Researcher: The surface this nanobody covers on the toxin HigB-2 takes in helices near both ends of the chain and the strands beside them.

The target sequence is: MEFIETPTFTCMITALLADDEYLGLQTVLVQDPSCGDVIKNGGGIRKMRYAAQGRGKSGGIRVIYYWIKDEHQIYTLVAYPKARKDTLSDREVAILREFVKEL

The starting nanobody is: EVQVVESGGGLVQPGGSLRLSCAASGFTFSEDLHIMGWYRQAPGNQHERVAIIALVDRTKYPDSVKGRFTISRDNAKNTGYLQMNSLKSEDTAVYYCATLVLDPSLHGGLYWGQGTQVTVSS

Modelled complex:
């Protein structure tokens, strides 16, 4: 499985997770790339919640990713604290759809 | 606020070359999610996409320019480029840079420049 981080995701995930916690996130995605829910009208992007062990419910983050099964690739697009943002707006989903459309 | 500004257009003979620049501000190529494209419009015609540089530097070109045009970017200068070689009279148009951006605060959108004229004539 190849993980491809956007520059935006790298910035976000570095601020949200320690390196060992991020390895935990990657392990979850390797084991089950379909674990995230498909976002309606997102062109195949998925959302998942991740909480590193010991962080509790308020420590959870949302991870938005795109899985290309035939290429064995996971594009990690954005991440943010769940407490900061409950759901993506229709505009944000549309922007992300345009990004993955060109992959 | 995100802005993009084109430059480098001009008059050139058939077979000549030009390099267009797209100077970006309000976001950074190294930290923000973005896709950059070059589009052109000749009088009486619709906009045509002539190059795109997508995530992880994937590039796409229509057959009309493939092998002649090359899109690139320079993160240090926050600037994109369109190298145009073997220019033909049918390449005469106003060229626009457009950038789709989403920053780490989930703010973004599609941003167009004012355009730069390219004229290919003998």
């Amino acid at each position: 499985m190849e993980f491809i981080e956007t520059p935006t995701f790298t910035c976000m995930i570095t601020a949200l997770l320690a390196d060992d916690e991020y390895l935990g996130l990657q392990t979850v995605l390797v084991q089950d790339p379909s674990c995230g829910d498909v976002i309606k009208n997102g062109g195949g992007i998925r959302k998942m919640r991740y909480a590193a062990q010991g962080r509790g419910k308020s420590g959870g983050i949302r991870v938005i990713y795109y899985w290309i099964k035939d290429e064995h690739q996971i594009y990690t697009l954005v991440a943010y604290p769940k407490a900061r943002k409950d759901t993506l707006s229709d505009r944000e989903v549309a922007i992300l759809r345009e990004f993955v459309k060109e992959l | 606020e995100v802005q993009v500004v084109e430059s480098g257009g001009g008059l050139v003979q058939p077979g000549g070359s030009l390099r267009l620049s797209c100077a970006a501000s309000g976001f950074t190529f190294s930290e923000d999610l973005h896709i950059m494209g070059w589009y052109r419009q000749a009088p009486g015609n619709q906009h045509e996409r002539v190059a795109i540089i997508a995530l992880v530097d994937r590039t796409k070109y229509p057959d009309s320019v493939k092998g002649r045009f090359t899109i690139s970017r320079d993160n240090a200068k926050n600037t994109g480029y369109l190298q145009m070689n073997s220019l033909k009279s049918e390449d005469t148009a106003v060229y626009y840079c457009a950038t789709l951006v989403l920053d780490p605060s989930l703010h973004g959108g599609l941003y167009w420049g004012q355009g730069t004229q390219v004229t290919v004539s003998s």

How is a candidate judged?

Modeller: Every structure and every effect on binding here comes from calculation, not measurement. Each candidate is compared with the reference, the best design so far. Substitutions are always in the binder, and the residues they touch are the target's.

Researcher: What do E31D and I52F do together?

Modeller: E31 in CDR1 makes backbone hydrogen bonds with target T8, and I52 in CDR2 rests against target E102. The candidate comes out far behind in the prediction, with no reliable binding geometry. The phenyl ring may crowd E102, but the shorter acid could also be responsible.

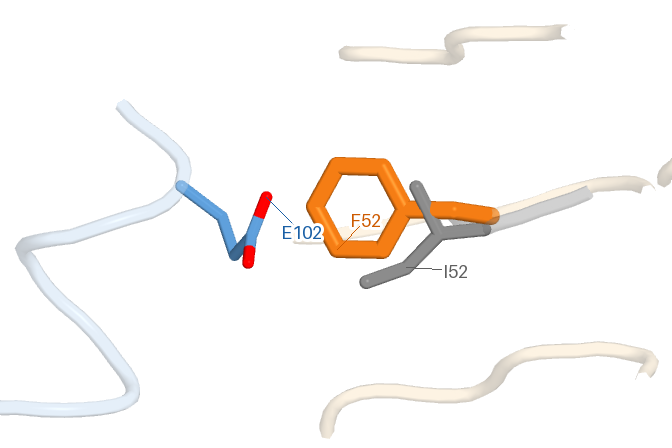
I52F overlaid on the reference pose near target E102, with the old side chain gray, the new one orange and target residues blue. The close-ups each come from a single predicted structure, whose polar contacts are dashed; the description keeps to bonds found in a majority of the models.

Researcher: And S30R, L33I and L106F?

Modeller: S30 grazes target P7, while L33 contacts T6 and F99 and has a backbone hydrogen bond to T8. L106 in CDR3 lies against target V78, Y80 and K85. The calculation strongly disfavors this set. It yields no dependable structure, so contacts cannot single out a cause.

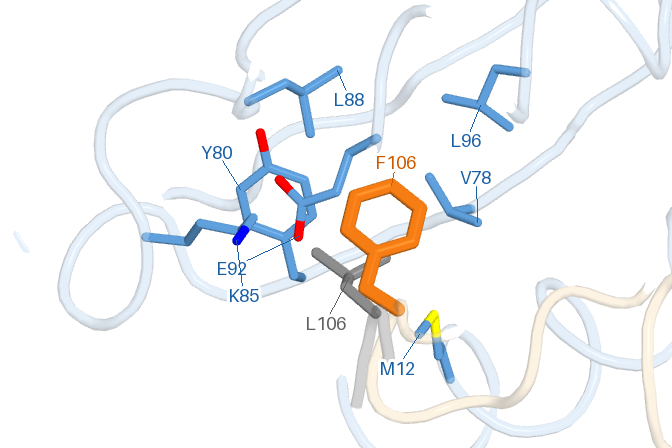
L106F among target V78, Y80, K85, L88 and E92.

Researcher: What about L55I with G109E?

Modeller: L55 in CDR2 meets target F99 and L103, and G109 in CDR3 skims R91 and I95. The pair falls far behind in the prediction, and its placement is uncertain. Branching near the backbone at 55, or any side chain at 109, may fit poorly.

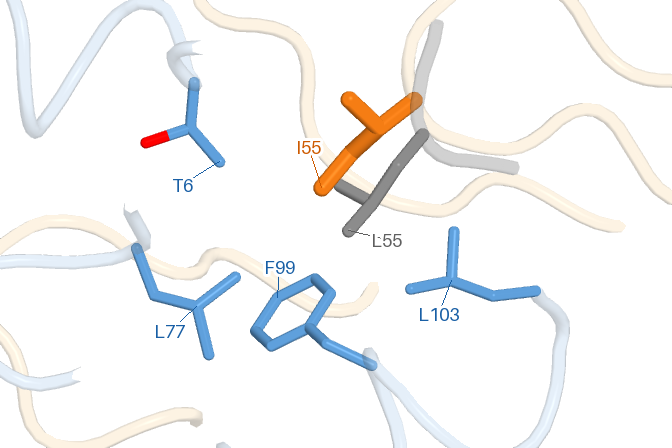
L55I overlaid on the reference pose near target T6, L77, F99 and L103.

Researcher: How do D32S, H34V and L106F fare?

Modeller: In CDR1, D32 brushes target T8 and H34 brushes F99, while L106 again meets V78, Y80 and K85. This candidate comes out ahead in the prediction and becomes the reference. S32 gains a backbone hydrogen bond to T8, and F106 keeps leucine's partners while adding target L88 and E92. The ring plausibly fills this patch better, though the substitutions are not separated, and L106F also appeared in a strongly disfavored set.

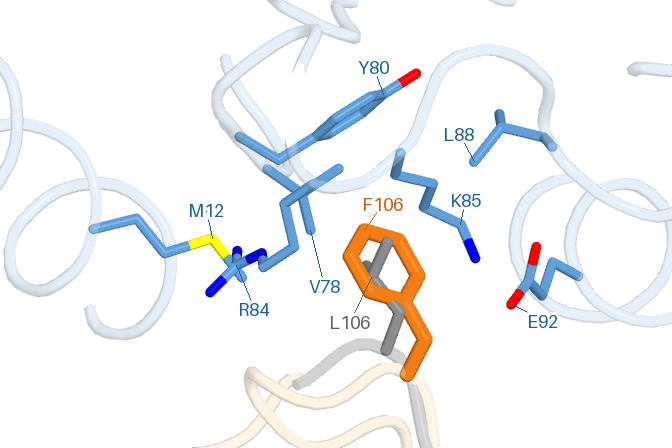
L106F beside target M12, V78, Y80, K85, L88 and E92.

Researcher: What happens with E31Y, L100H and G109Y?

Modeller: E31 has a backbone hydrogen bond to target T8, L100 in CDR3 covers I95, E98 and F99, and G109 lies near R91. The trio is heavily disfavored by the calculation, and no clear complex emerges. Polar histidine may suit that largely nonpolar helix face poorly, or the tyrosines may be too bulky.

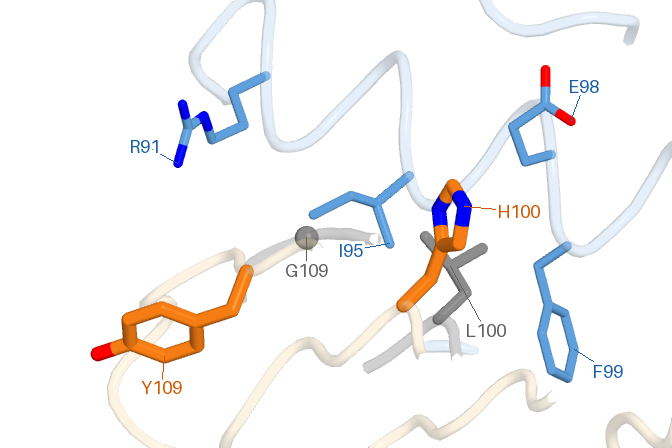
L100H and G109Y with target R91, I95, E98 and F99.

Researcher: And I35V with L102I?

Modeller: I35 in CDR1 touches target F99, and binder L102 in CDR3 sits against I95, L96 and F99. The prediction puts this candidate far behind. Both new residues still reach F99, but I102 loses L96. That suggests shape matters here as well as hydrophobicity, although the smaller valine may contribute.

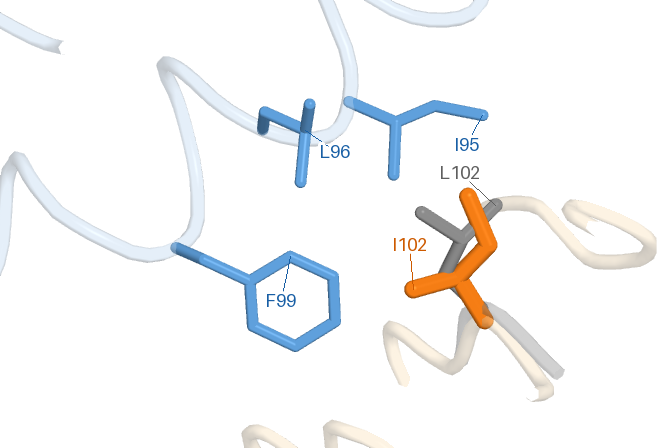
L102I against target I95, L96 and F99.

Researcher: What of L100F and L102N?

Modeller: Both leucines lie on the target helix carrying I95 and F99. The calculation strongly disfavors the pair and gives no trustworthy arrangement. Burying asparagine's polar amide is probably costly, and phenylalanine may be too large at 100.

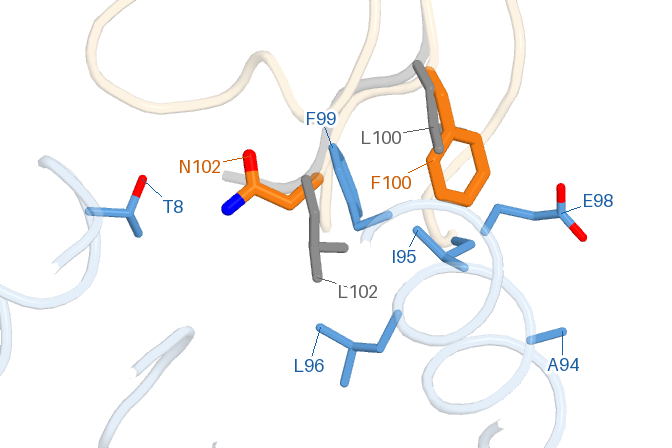
L102N and L100F overlaid on the reference pose near target I95, L96, E98 and F99.

Researcher: How about I52T and R58G?

Modeller: I52 rests on target E102. R58 in CDR2 forms a salt bridge with target E71, hydrogen bonds to Y75 and touches L103. The candidate comes out about level in the prediction, so the reference stays. G58 gives up those contacts, while T52 adds a hydrogen bond to E102. Either the changes offset each other or the arginine contributes little.

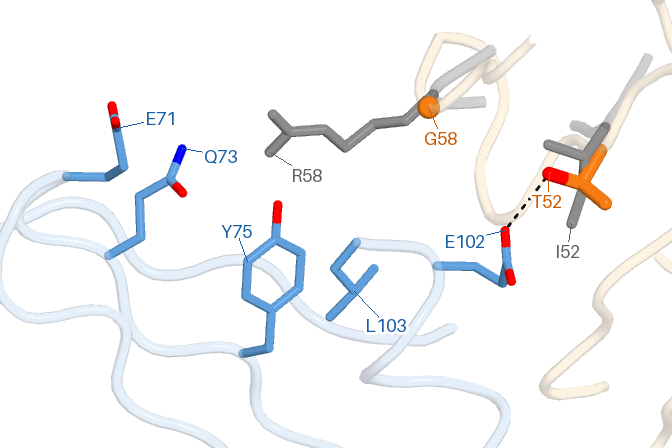
R58G and I52T with target E71, Y75, E102 and L103.

Researcher: What follows from V34N and F106L?

Modeller: V34 only grazes target F99, whereas F106 spans V78, Y80, K85, L88 and E92. This pair is disfavored by the calculation. Leucine picks up target M12 but loses L88, which is consistent with a preference for the larger ring, though V34N could share the cost.

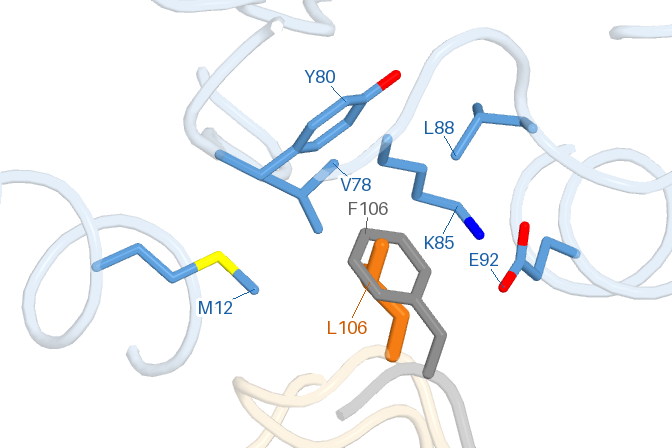
F106L among target M12, V78, Y80, K85, L88 and E92.

Researcher: And R58H with L100D?

Modeller: R58 reaches target E71, Y75 and L103, and L100 covers I95, E98 and F99. The candidate lands far behind in the prediction, without a settled position on the toxin. Since losing R58 was tolerated alongside I52T, aspartate is the likelier cause: it would put a negative charge by nonpolar residues and the acidic E98.

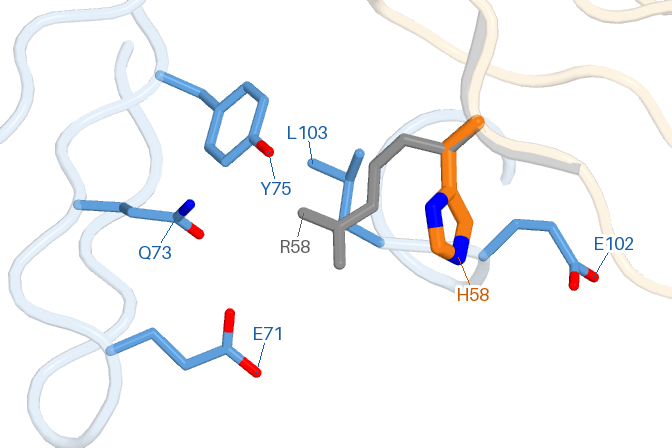
R58H overlaid on the reference pose near target E71, Y75 and L103.

Researcher: What do S32D, V34H and V56A give?

Modeller: S32 has its backbone hydrogen bond to target T8, V34 skims F99, and V56 in CDR2 contacts I4 and Y75. The set comes out behind in the prediction. D32 loses that bond, H34 stays marginal, and A56 keeps only Y75. Undoing the earlier CDR1 substitutions may explain this, but their effect is mixed with that of V56A.

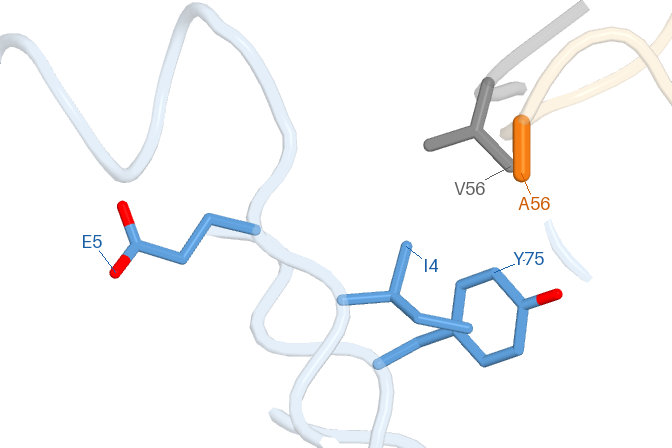
V56A beside target I4, E5 and Y75.

Researcher: What about V101I and G109P?

Modeller: Both CDR3 residues make only glancing contact, V101 with target I95 and F99, and G109 with R91 and I95. The calculation disfavors them by a wide margin and leaves the complex unresolved. Proline restricts the backbone and might distort the loop, though the larger isoleucine cannot be excluded.

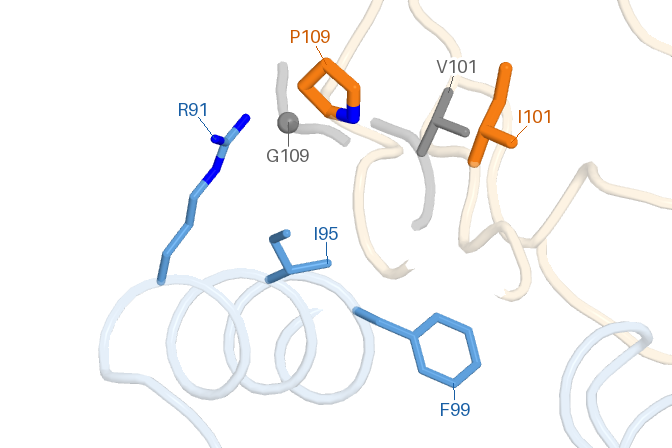
G109P and V101I with target R91, I95 and F99.

Researcher: How do I52R and R58F compare?

Modeller: I52 adjoins target E102, and R58 engages E71, Y75 and L103. The prediction is essentially unchanged, and neither substitution is kept. R52 forms a salt bridge with E102 and hydrogen bonds to its backbone, while F58 lies against Y75. These gains may be cancelled by losses at 58 and between CDR1 and target T8.

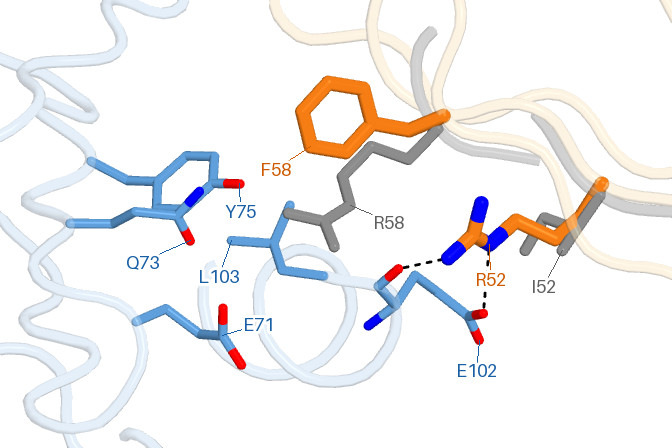
R58F and I52R with target E71, Y75, E102 and L103.

Researcher: And S32P with I52A?

Modeller: S32 has the backbone hydrogen bond to target T8, and I52 touches E102. This candidate trails far behind in the prediction, with no credible docking. Proline may bend CDR1 unfavorably, and alanine may leave a gap beside E102.

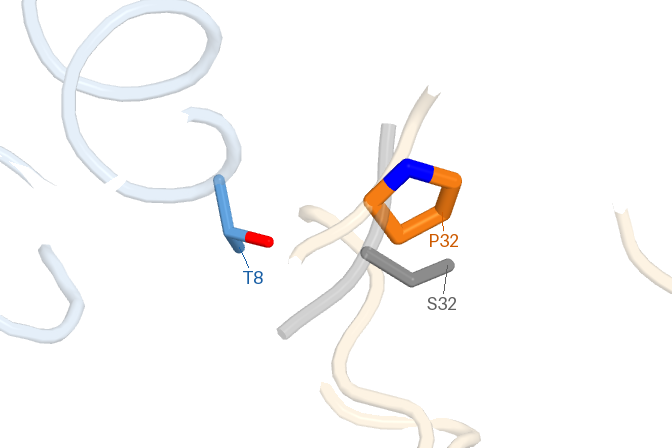
S32P next to target T8.

Researcher: What happens with S30V and G109Q?

Modeller: S30 lightly touches target P7, as G109 does R91 and I95. The pair is disfavored by the calculation. V30 brushes P7 and T8, and Q109 gains a hydrogen bond to R91, so the contacts do not explain the result. Glycine's backbone freedom may matter more than that bond.

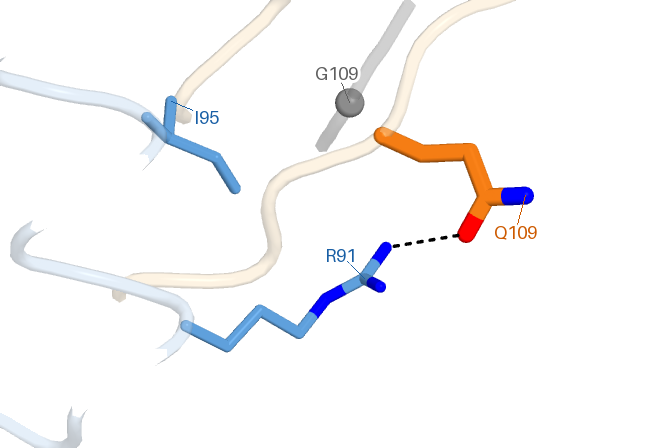
G109Q beside target R91 and I95.

Researcher: What of S32R and K60A?

Modeller: S32 bonds to target T8, while K60 in CDR2 holds target E102 through a salt bridge and a hydrogen bond to its backbone. The candidate comes out far behind in the prediction, and its binding mode is unclear. Alanine cannot replace lysine's charge pairing, a plausible cause, but arginine might also crowd CDR1.

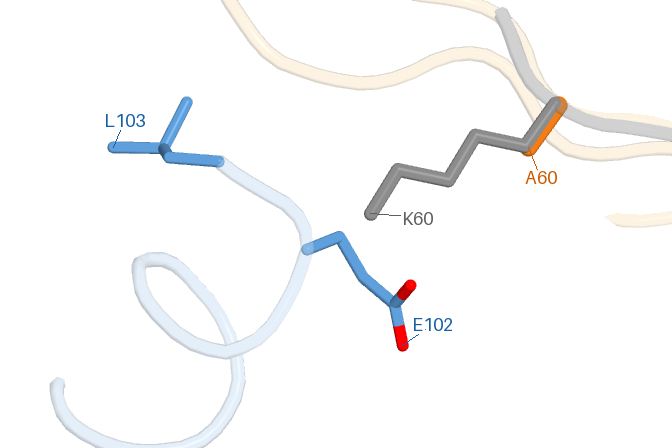
K60A overlaid on the reference pose near target E102 and L103.

Researcher: And L33A with V56A?

Modeller: L33 contacts target T6, T8, V78 and F99, and V56 meets I4 and Y75. The pair is strongly favored by the calculation and becomes the reference. A33 retains T6, F99 and the backbone hydrogen bond to T8, while A56 hardly reaches the target. Binder L55 gains target T6, Y75 and L103, although E31 and S32 lose their bonds to T8. Smaller neighbors may let L55 settle closer. V56A appeared earlier in a disfavored set, which points toward L33A without isolating it.

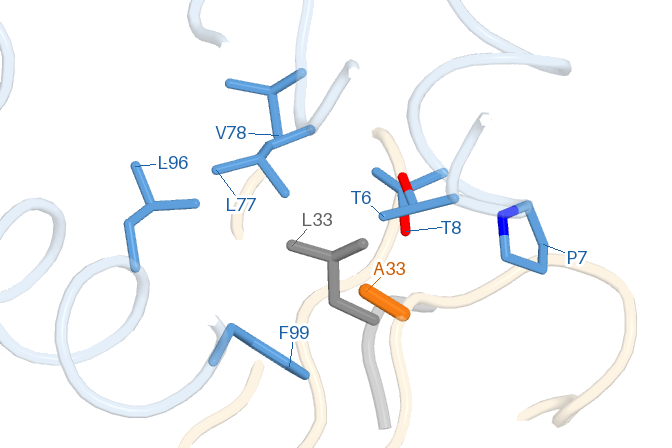
L33A among target T6, T8, V78 and F99.

Researcher: What do M36I and A56G do?

Modeller: M36 in CDR1 has no consistent target contact, and A56 just skims I4 and Y75. The candidate is about even in the prediction and is not carried forward. I36 remains out of steady contact and G56 remains marginal, suggesting that neither position bears much of the interface.

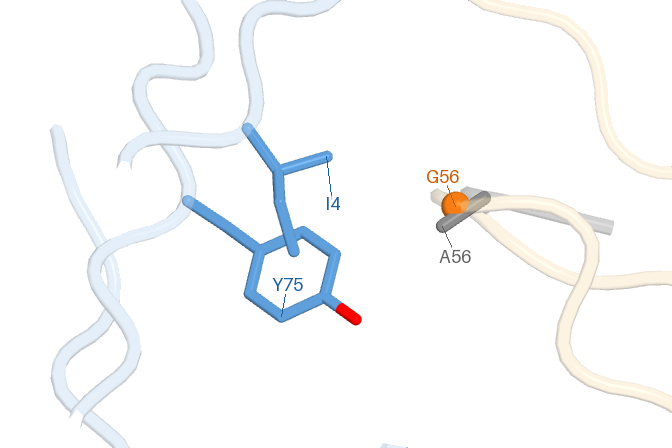
A56G near target I4 and Y75.

Researcher: Which design is best overall?

Modeller: The one carrying D32S, L33A, H34V, V56A and L106F. It comes out far ahead of the start in the prediction, with a confidently modelled interface.

Its sequence is: EVQVVESGGGLVQPGGSLRLSCAASGFTFSESAVIMGWYRQAPGNQHERVAIIALADRTKYPDSVKGRFTISRDNAKNTGYLQMNSLKSEDTAVYYCATLVLDPSFHGGLYWGQGTQVTVSS

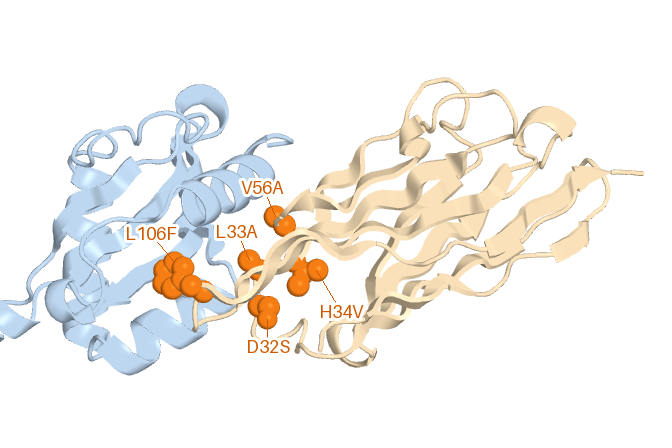
The whole final complex, with the target pale blue, the binder pale orange and side chains that differ from the start as orange spheres.

Researcher: So what does this target want from a binder?

Modeller: The predictions favor a closely fitted nonpolar core, with binder I35, L55, L100 and L102 around target F99, and L102 also reaching I95 and L96. They favor phenylalanine at binder 106, against target V78, Y80 and L88, in combination with S32 and V34. They also favor small side chains at 33 and 56 together. Around this core, binder K60 and framework R49 pair with target E102, while backbone hydrogen bonds link binder A33 and L102 to target T8, and G108 to target R91.

Binder positions 52 and 58 accept some paired changes, but extra polar contacts there bring no net predicted gain. The calculations argue against polar residues or altered branching in the core, removing K60, proline at 32, and replacing G109. Each of those was tested alongside other substitutions, so they are cautions drawn from combinations.